# Designing a small binder for a Brevibacillus kinase

The site on this Brevibacillus kinase poses a problem of mixed chemistry. Its strands and loops set hydrophobic side chains among charged and polar ones, so a binder has to cover the former without leaving the latter buried and unpaired. All structures and binding effects described here are predicted by computation, and none has been measured.

The target sequence, which may represent one domain of the kinase: MSIWKTGDLVRVSYKTGEYVTEVLEDHGDKLLVKVLAVLKYPTQGDLHNPYEVDVPLFHQRPALSYQEKIMVPSQTVIRYGGAVPDYKESVQTALEREMDKLRKMVTWAQRCLDELEALRKETFTNNG

The starting design, a helical minibinder of 86 residues: SSLGDFELALAILEAYAGQGLQIIYFFEDLSYAALQAEDFDLYERIIERFARYAREDAPNEQSRRFAEQIIRAYRRLLIIERFRAQ

The two are predicted to dock like this:
């Protein structure tokens, strides 16, 4: 069981985003923390149907704001030992990383589709 | 039931976390639970309380727009799901 002090820096995962935060209050099984930087930009779409395209509730999801307070389970945080990035720069970096990840996924999916089309031609080349 | 009496949980969260995005995520989770239970009257009440938050308590334009986006989608979904469940 970890004991957190006000001012401790922790990394928090929250609703698919990841953040550098400062501990404000330790409530035992929960921590009140304040957002200082974004490490991973939130996943877009429906949190209850992750990575699904054909969902009725595909939402645009912003990162938590600078100094926004959140209450999180104490067991979900990790002590953060690095430098705290500038918030605005961290948002830009996290957003660019998420976009690059998605671009790679699109490329991979297109290559998979190309291979399947070739296999389909090989399997079903009757009377085109 | 405890799901239907969400105002106390909301008040406690507001007292600690303020009016930021965690409040919006609270409404999203609550709406999802009501919808999964097919409790459309509760779902509608949650949406209307969420709409009041967006009008009166959202701390900035980003939060208000995020809340309004979700509320619009949830209202459309309520109409569809209530009709289909009949």
């Amino acid at each position: 069981m970890s004991i957190w002090k006000t001012g401790d820096l922790v990394r928090v995962s929250y609703k698919t985003g990841e953040y550098v935060t400062e501990v404000l209050e330790d409530h035992g099984d929960k921590l009140l923390v304040k957002v200082l930087a974004v490490l991973k930009y939130p996943t877009q779409g429906d949190l209850h149907n992750p990575y699904e395209v054909d969902v009725p509730l595909f939402h645009q999801r912003p990162a938590l704001s600078y100094q926004e307070k959140i209450m999180v389970p104490s067991q979900t945080v990790i002590r953060y030992g690095g430098a705290v990035p500038d918030y605005k720069e961290s948002v830009q970096t996290a957003l660019e990383r998420e976009m690059d990840k998605l671009r790679k996924m699109v490329t991979w999916a297109q290559r998979c589709l190309d291979e399947l089309e070739a296999l389909r031609k090989e399997t079903f080349t009757n009377n085109g | 039931s405890s799901l239907g009496d969400f105002e106390l949980a909301l008040a406690i969260l507001e007292a600690y976390a303020g009016q930021g995005l965690q409040i919006i995520y609270f409404f999203e989770d609550l709406s999802y639970a009501a919808l999964q239970a097919e409790d459309f009257d509760l779902y509608e009440r949650i949406i209307e309380r969420f709409a009041r938050y967006a009008r009166e308590d959202a701390p900035n334009e980003q939060s208000r727009r995020f809340a309004e986006q979700i509320i619009r989608a949830y209202r459309r979904l309520l109409i569809i799901e209530r009709f289909r469940a009949q």

Each variant is built on the running best and compared with it.

## Leu21 to Ile

Replacing Leu21 with Ile, in a binder loop, scores far below the starting design. Leucine lies against target Leu64 and Glu68, whereas isoleucine touches Pro62 and Leu64; both make a backbone hydrogen bond to Glu68. Binder Gln22 trades its hydrogen bonds to target Tyr14 and Met71 for others, suggesting that branching near the backbone reseats the loop unfavorably in this setting.

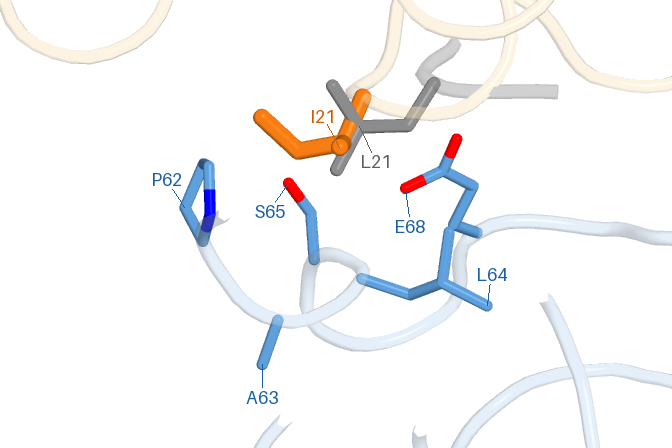
Leu21 to Ile beside target Pro62, Leu64 and Glu68, with the old side chain gray, the new one orange and target residues blue. In every panel, a dashed line is a polar contact in that particular model; the text counts only contacts that most of the models share.

## Phe26 to Pro

Phe26 to Pro, in the binder's second helix, scores above the starting design and becomes the running best. Phenylalanine has no steady target contact, and proline only grazes target Tyr14. However, binder Leu21 leaves target Leu64 and Glu68 for Leu32, Lys69 and Met71. Proline restricts the backbone, so it may act indirectly, steering the preceding loop onto this largely hydrophobic strand surface.

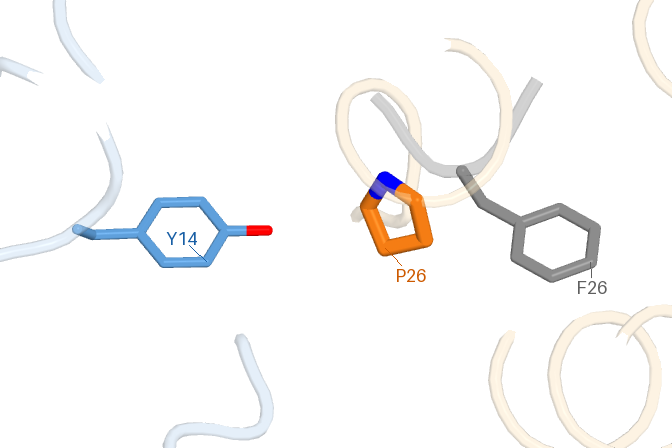
Phe26 to Pro next to target Tyr14.

## Ser63 to Ala

With Ser63 changed to Ala in the binder's fourth helix, the variant scores far below the running best. Serine hydrogen-bonds to target Glu68; with alanine, no reliable complex is predicted. The missing hydroxyl probably leaves that carboxylate short of a partner.

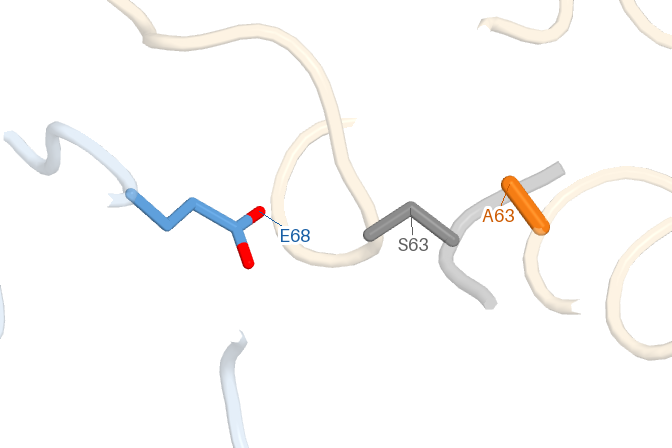
Ser63 to Ala beside target Glu68.

## Gln19 to Asn

Shortening Gln19 to Asn in the binder's first helix scores far below the running best. Glutamine bonds to target Lys69 through its backbone, which asparagine could also do, yet the variant has no dependable placement. The contacts do not explain this.

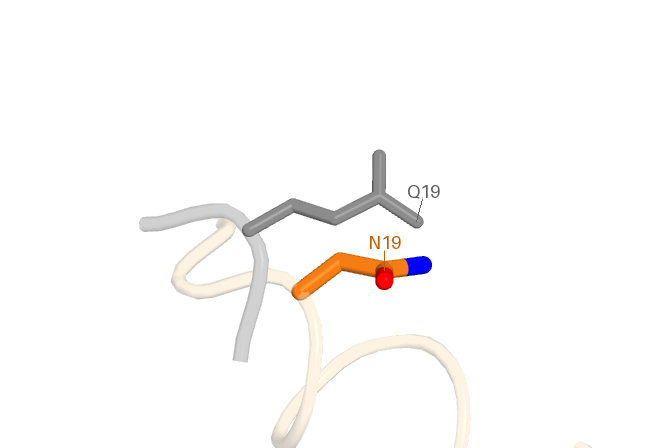
Gln19 to Asn, laid onto the earlier design's pose.

## Tyr16 to Trp and Phe66 to Leu

Together, Tyr16 to Trp and Phe66 to Leu score below the running best. In the first helix, tryptophan keeps tyrosine's contact with target Met71 and adds Lys30. In the fourth, leucine retains target Pro62 but loses Arg61, and binder Asn60 loses a hydrogen bond to target Ser65. Leucine may cover this loop less well than a flat ring, though the two effects cannot be separated.

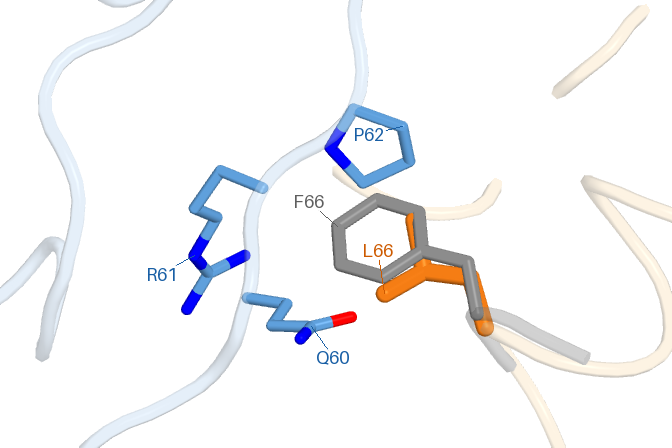
Phe66 to Leu against target Gln60, Arg61 and Pro62.

## Asn60 to Ile

Asn60 to Ile, in the loop before the binder's fourth helix, scores far below the running best. The asparagine hydrogen-bonds to target Ser65 and Glu68. Isoleucine's side chain can do neither, a likely reason why the predicted pose becomes uncertain.

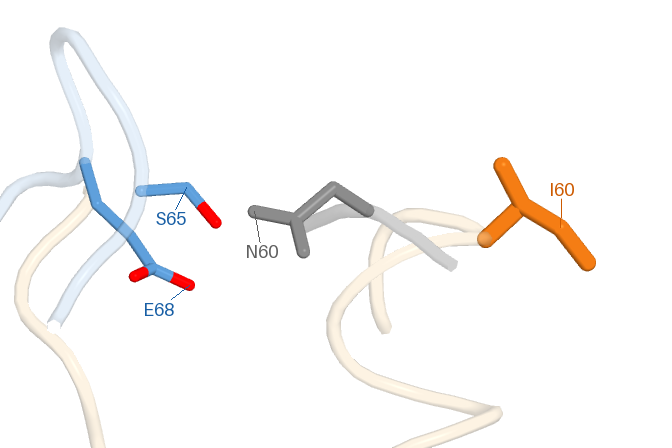
Asn60 to Ile, laid onto the earlier pose near target Ser65 and Glu68.

## Leu21 to Tyr and Ala73 to Glu

The variant combining Leu21 to Tyr with Ala73 to Glu scores far below the running best. Tyrosine keeps leucine's contacts with target Leu32, Lys69 and Met71 but misses Ile70. In the fourth helix, glutamate hydrogen-bonds to target His59, which alanine only brushes. Elsewhere, binder Tyr16 loses target Met71, and binder Pro59 and Asn60 lose Glu68. Either replacement could be disturbing the fit.

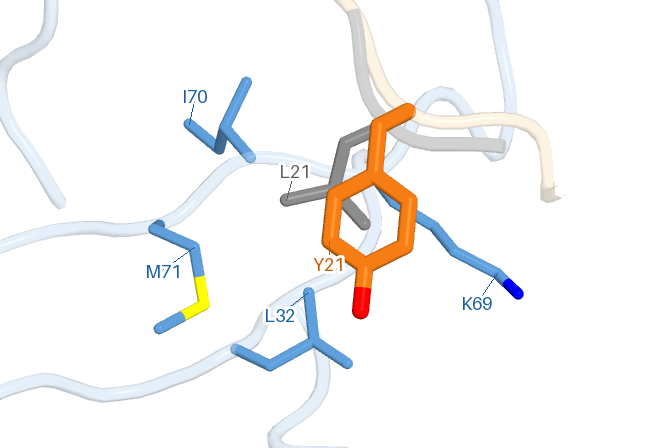
Leu21 to Tyr among target Leu32, Lys69, Ile70 and Met71.

## Asp29 to Asn

Changing Asp29 to Asn in the binder's second helix scores far below the running best. Aspartate forms a salt bridge with target Lys15, while the asparagine variant finds no convincing pose. The side chains are nearly the same shape, which points to the charge as the important feature.

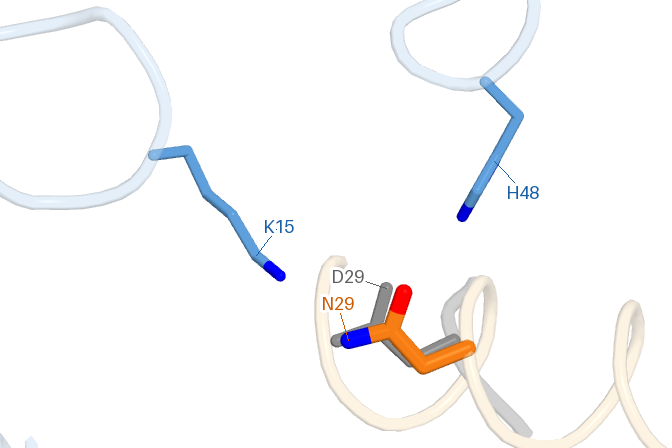
Asp29 to Asn, laid onto the earlier pose near target Lys15 and His48.

## Leu21 to Met and Tyr74 to Arg

Leu21 to Met with Tyr74 to Arg scores about level with the running best, and neither is kept. Methionine holds target Leu32 and Met71 but gives up Lys69 and Ile70. In the fourth helix, arginine rests on target Leu57 as tyrosine does, presumably using its hydrocarbon stem. Both positions seem to allow some latitude, unless opposing effects cancel.

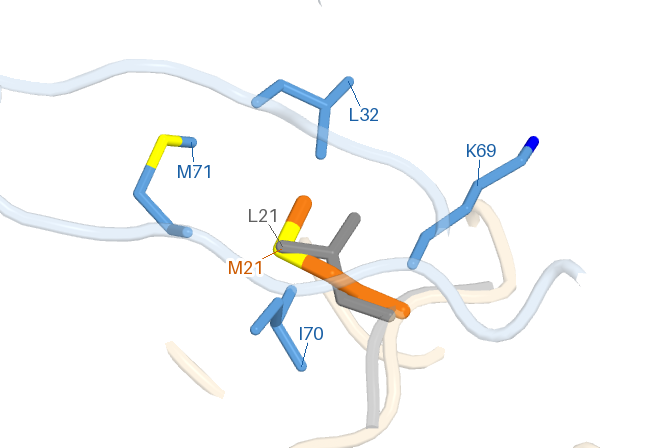
Leu21 to Met among target Leu32, Lys69, Ile70 and Met71.

## Leu21 to Ser and Glu28 to Val

Pairing Leu21 to Ser with Glu28 to Val scores far below the running best. Serine is too small and polar to reproduce leucine's packing on the target strands, and valine cannot form the second-helix glutamate's salt bridge with target Arg61. Either loss might explain why no trustworthy complex emerges.

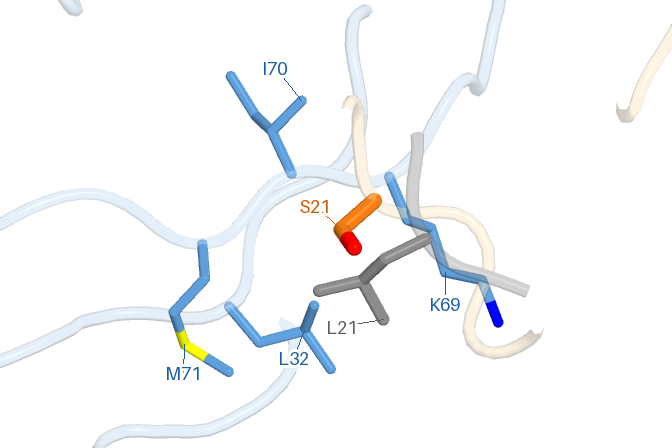
Leu21 to Ser, laid onto the earlier pose near target Leu32, Lys69, Ile70 and Met71.

## Gln19 to Arg and Leu21 to Ile

Gln19 to Arg with Leu21 to Ile scores above the running best, and both are carried forward alongside Pro26. Arginine's length and charge bring a salt bridge with target Glu25 in place of glutamine's backbone bond to Lys69. Isoleucine keeps target Leu32, Lys69 and Ile70 but releases Met71, while binder Gln22 gains a hydrogen bond to target Glu68.

The salt bridge is a plausible contributor, but arginine is never tried alone. Isoleucine's poor showing in the starting design, which lacks Pro26 and Arg19, suggests that its value depends on its surroundings.

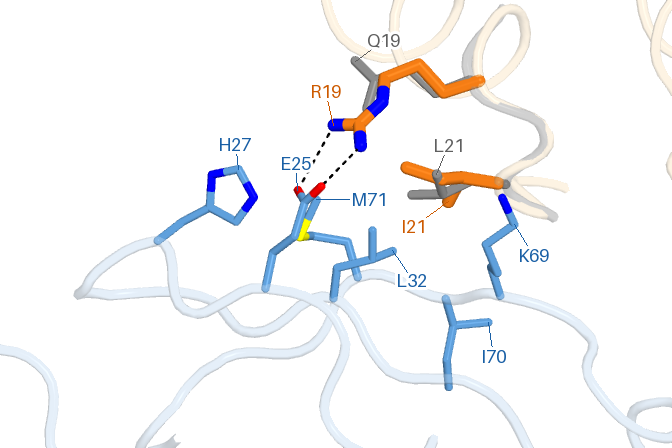
Gln19 to Arg and Leu21 to Ile near target Glu25, Leu32, Lys69, Ile70 and Met71.

## Phe66 to Thr and Ala67 to Tyr

Two adjacent replacements in the fourth helix, Phe66 to Thr and Ala67 to Tyr, score far below the running best. Threonine keeps target Pro62 but loses Arg61, as leucine does. Tyrosine just reaches target Glu68, where alanine has no steady contact, while binder Gln22 and Pro59 lose their hold on that residue. The missing ring at 66, new bulk at 67, or both may be responsible.

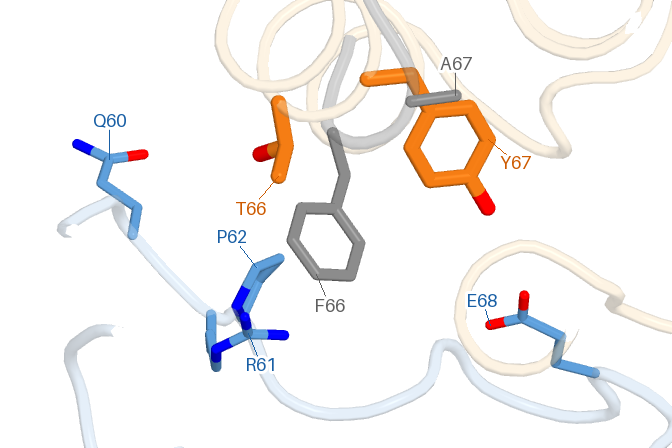
Phe66 to Thr and Ala67 to Tyr beside target Gln60, Arg61, Pro62 and Glu68.

## Asp29 to Ile

Asp29 to Ile scores far below the running best. The salt bridge to target Lys15 is no longer possible, and the pose becomes unreliable. With polar and hydrophobic neutral replacements both faring badly, this position appears to need a negative charge.

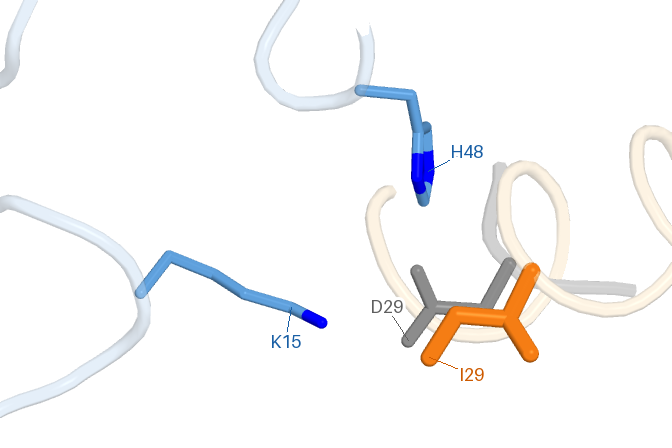
Asp29 to Ile, laid onto the earlier pose near target Lys15 and His48.

## Ala73 to Ser

Ala73 to Ser scores much the same as the running best and is not adopted. Alanine lightly touches target Pro56, Leu57 and His59; serine sits against His59 and hydrogen-bonds to it. The new bond may merely repay the cost of taking the hydroxyl out of water.

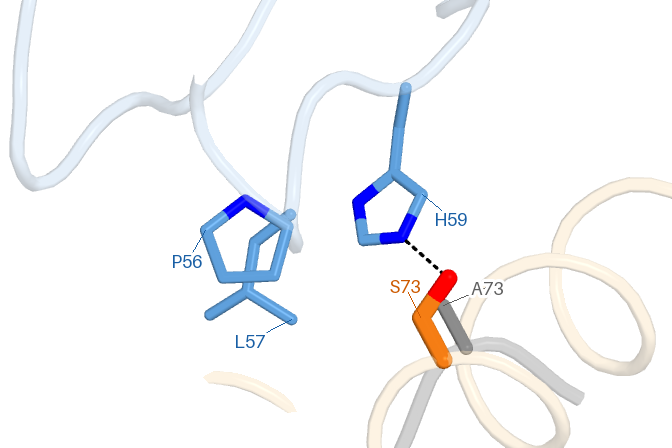
Ala73 to Ser beside target Pro56, Leu57 and His59.

## Arg19 to Tyr and Ile21 to Trp

Introducing both Arg19 to Tyr and Ile21 to Trp scores far below the running best. Tyrosine forfeits the salt bridge to target Glu25, and tryptophan may be too large for isoleucine's place against Leu32, Lys69 and Ile70. Without a credible pose, the cause stays unresolved.

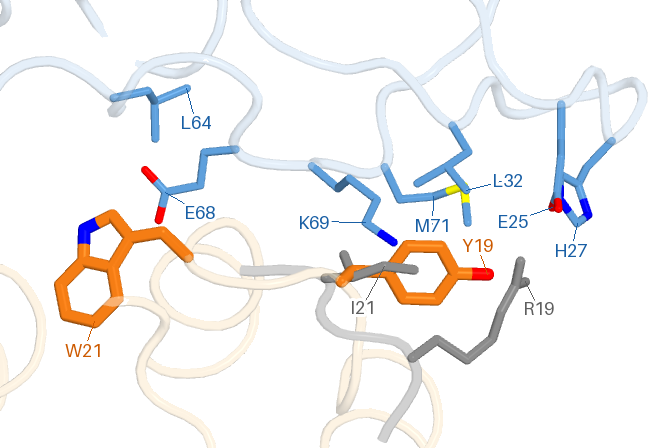
Arg19 to Tyr and Ile21 to Trp, laid onto the earlier pose near target Glu25, Leu32, Lys69 and Met71.

## Pro26 to Met and Tyr32 to His

In the second helix, Pro26 to Met with Tyr32 to His scores far below the running best. Methionine lifts the backbone constraint of proline, which scarcely meets target Tyr14, and histidine offers a smaller ring where tyrosine lies against target His48. The complex is no longer confidently modelled, and either change could account for that.

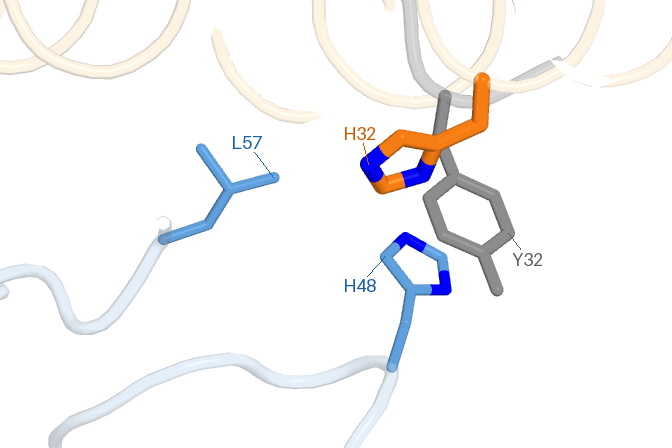
Tyr32 to His, laid onto the earlier pose near target His48 and Leu57.

## What this target wants from a binder

The best design overall carries Gln19 to Arg, Leu21 to Ile and Phe26 to Pro. It scores far above the starting design, and its interface is predicted with confidence.

Its sequence: SSLGDFELALAILEAYAGRGIQIIYPFEDLSYAALQAEDFDLYERIIERFARYAREDAPNEQSRRFAEQIIRAYRRLLIIERFRAQ

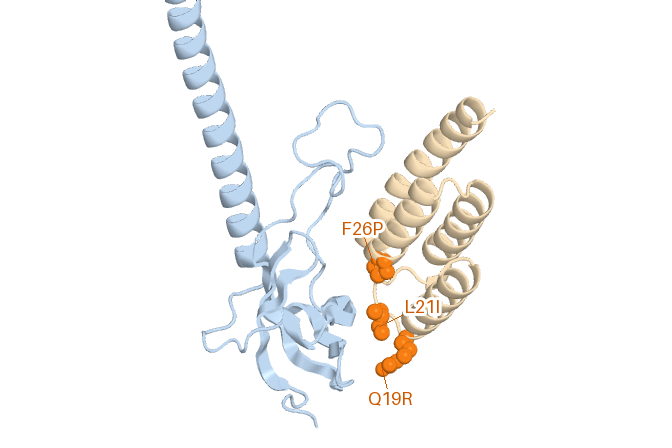
The final complex, with the target pale blue, the binder pale orange and the side chains that differ from the start as orange spheres.

The predictions favor a binder that pairs the site's charges and polar groups. Single replacements give the clearest support to an acid at binder position 29 facing target Lys15, and to small hydrogen-bonding side chains at 60 and 63, near target Ser65 and Glu68. Binder Arg19 opposite target Glu25 and binder Glu28 opposite target Arg61 fit this pattern, though their contributions are not isolated.

For packing, the predictions favor a medium-sized aliphatic residue at binder position 21 against target Leu32, Lys69 and Ile70, with Pro26 apparently helping to position it. Paired replacements suggest keeping binder Phe66 over target Arg61 and Pro62 and, less clearly, binder Tyr32 against target His48. Binder Tyr16 on target Met71, Tyr25 on Tyr14, Lys15 and Leu47, and Gln69 and Ile70 on His59 extend the modelled interface. Positions 73 and 74 look more tolerant.

The changes to avoid are neutralizing Asp29, removing the polar groups at 60 or 63, and shortening position 19 to asparagine. Aromatic or small polar residues at 21 are also suspect, although they appear only in combinations.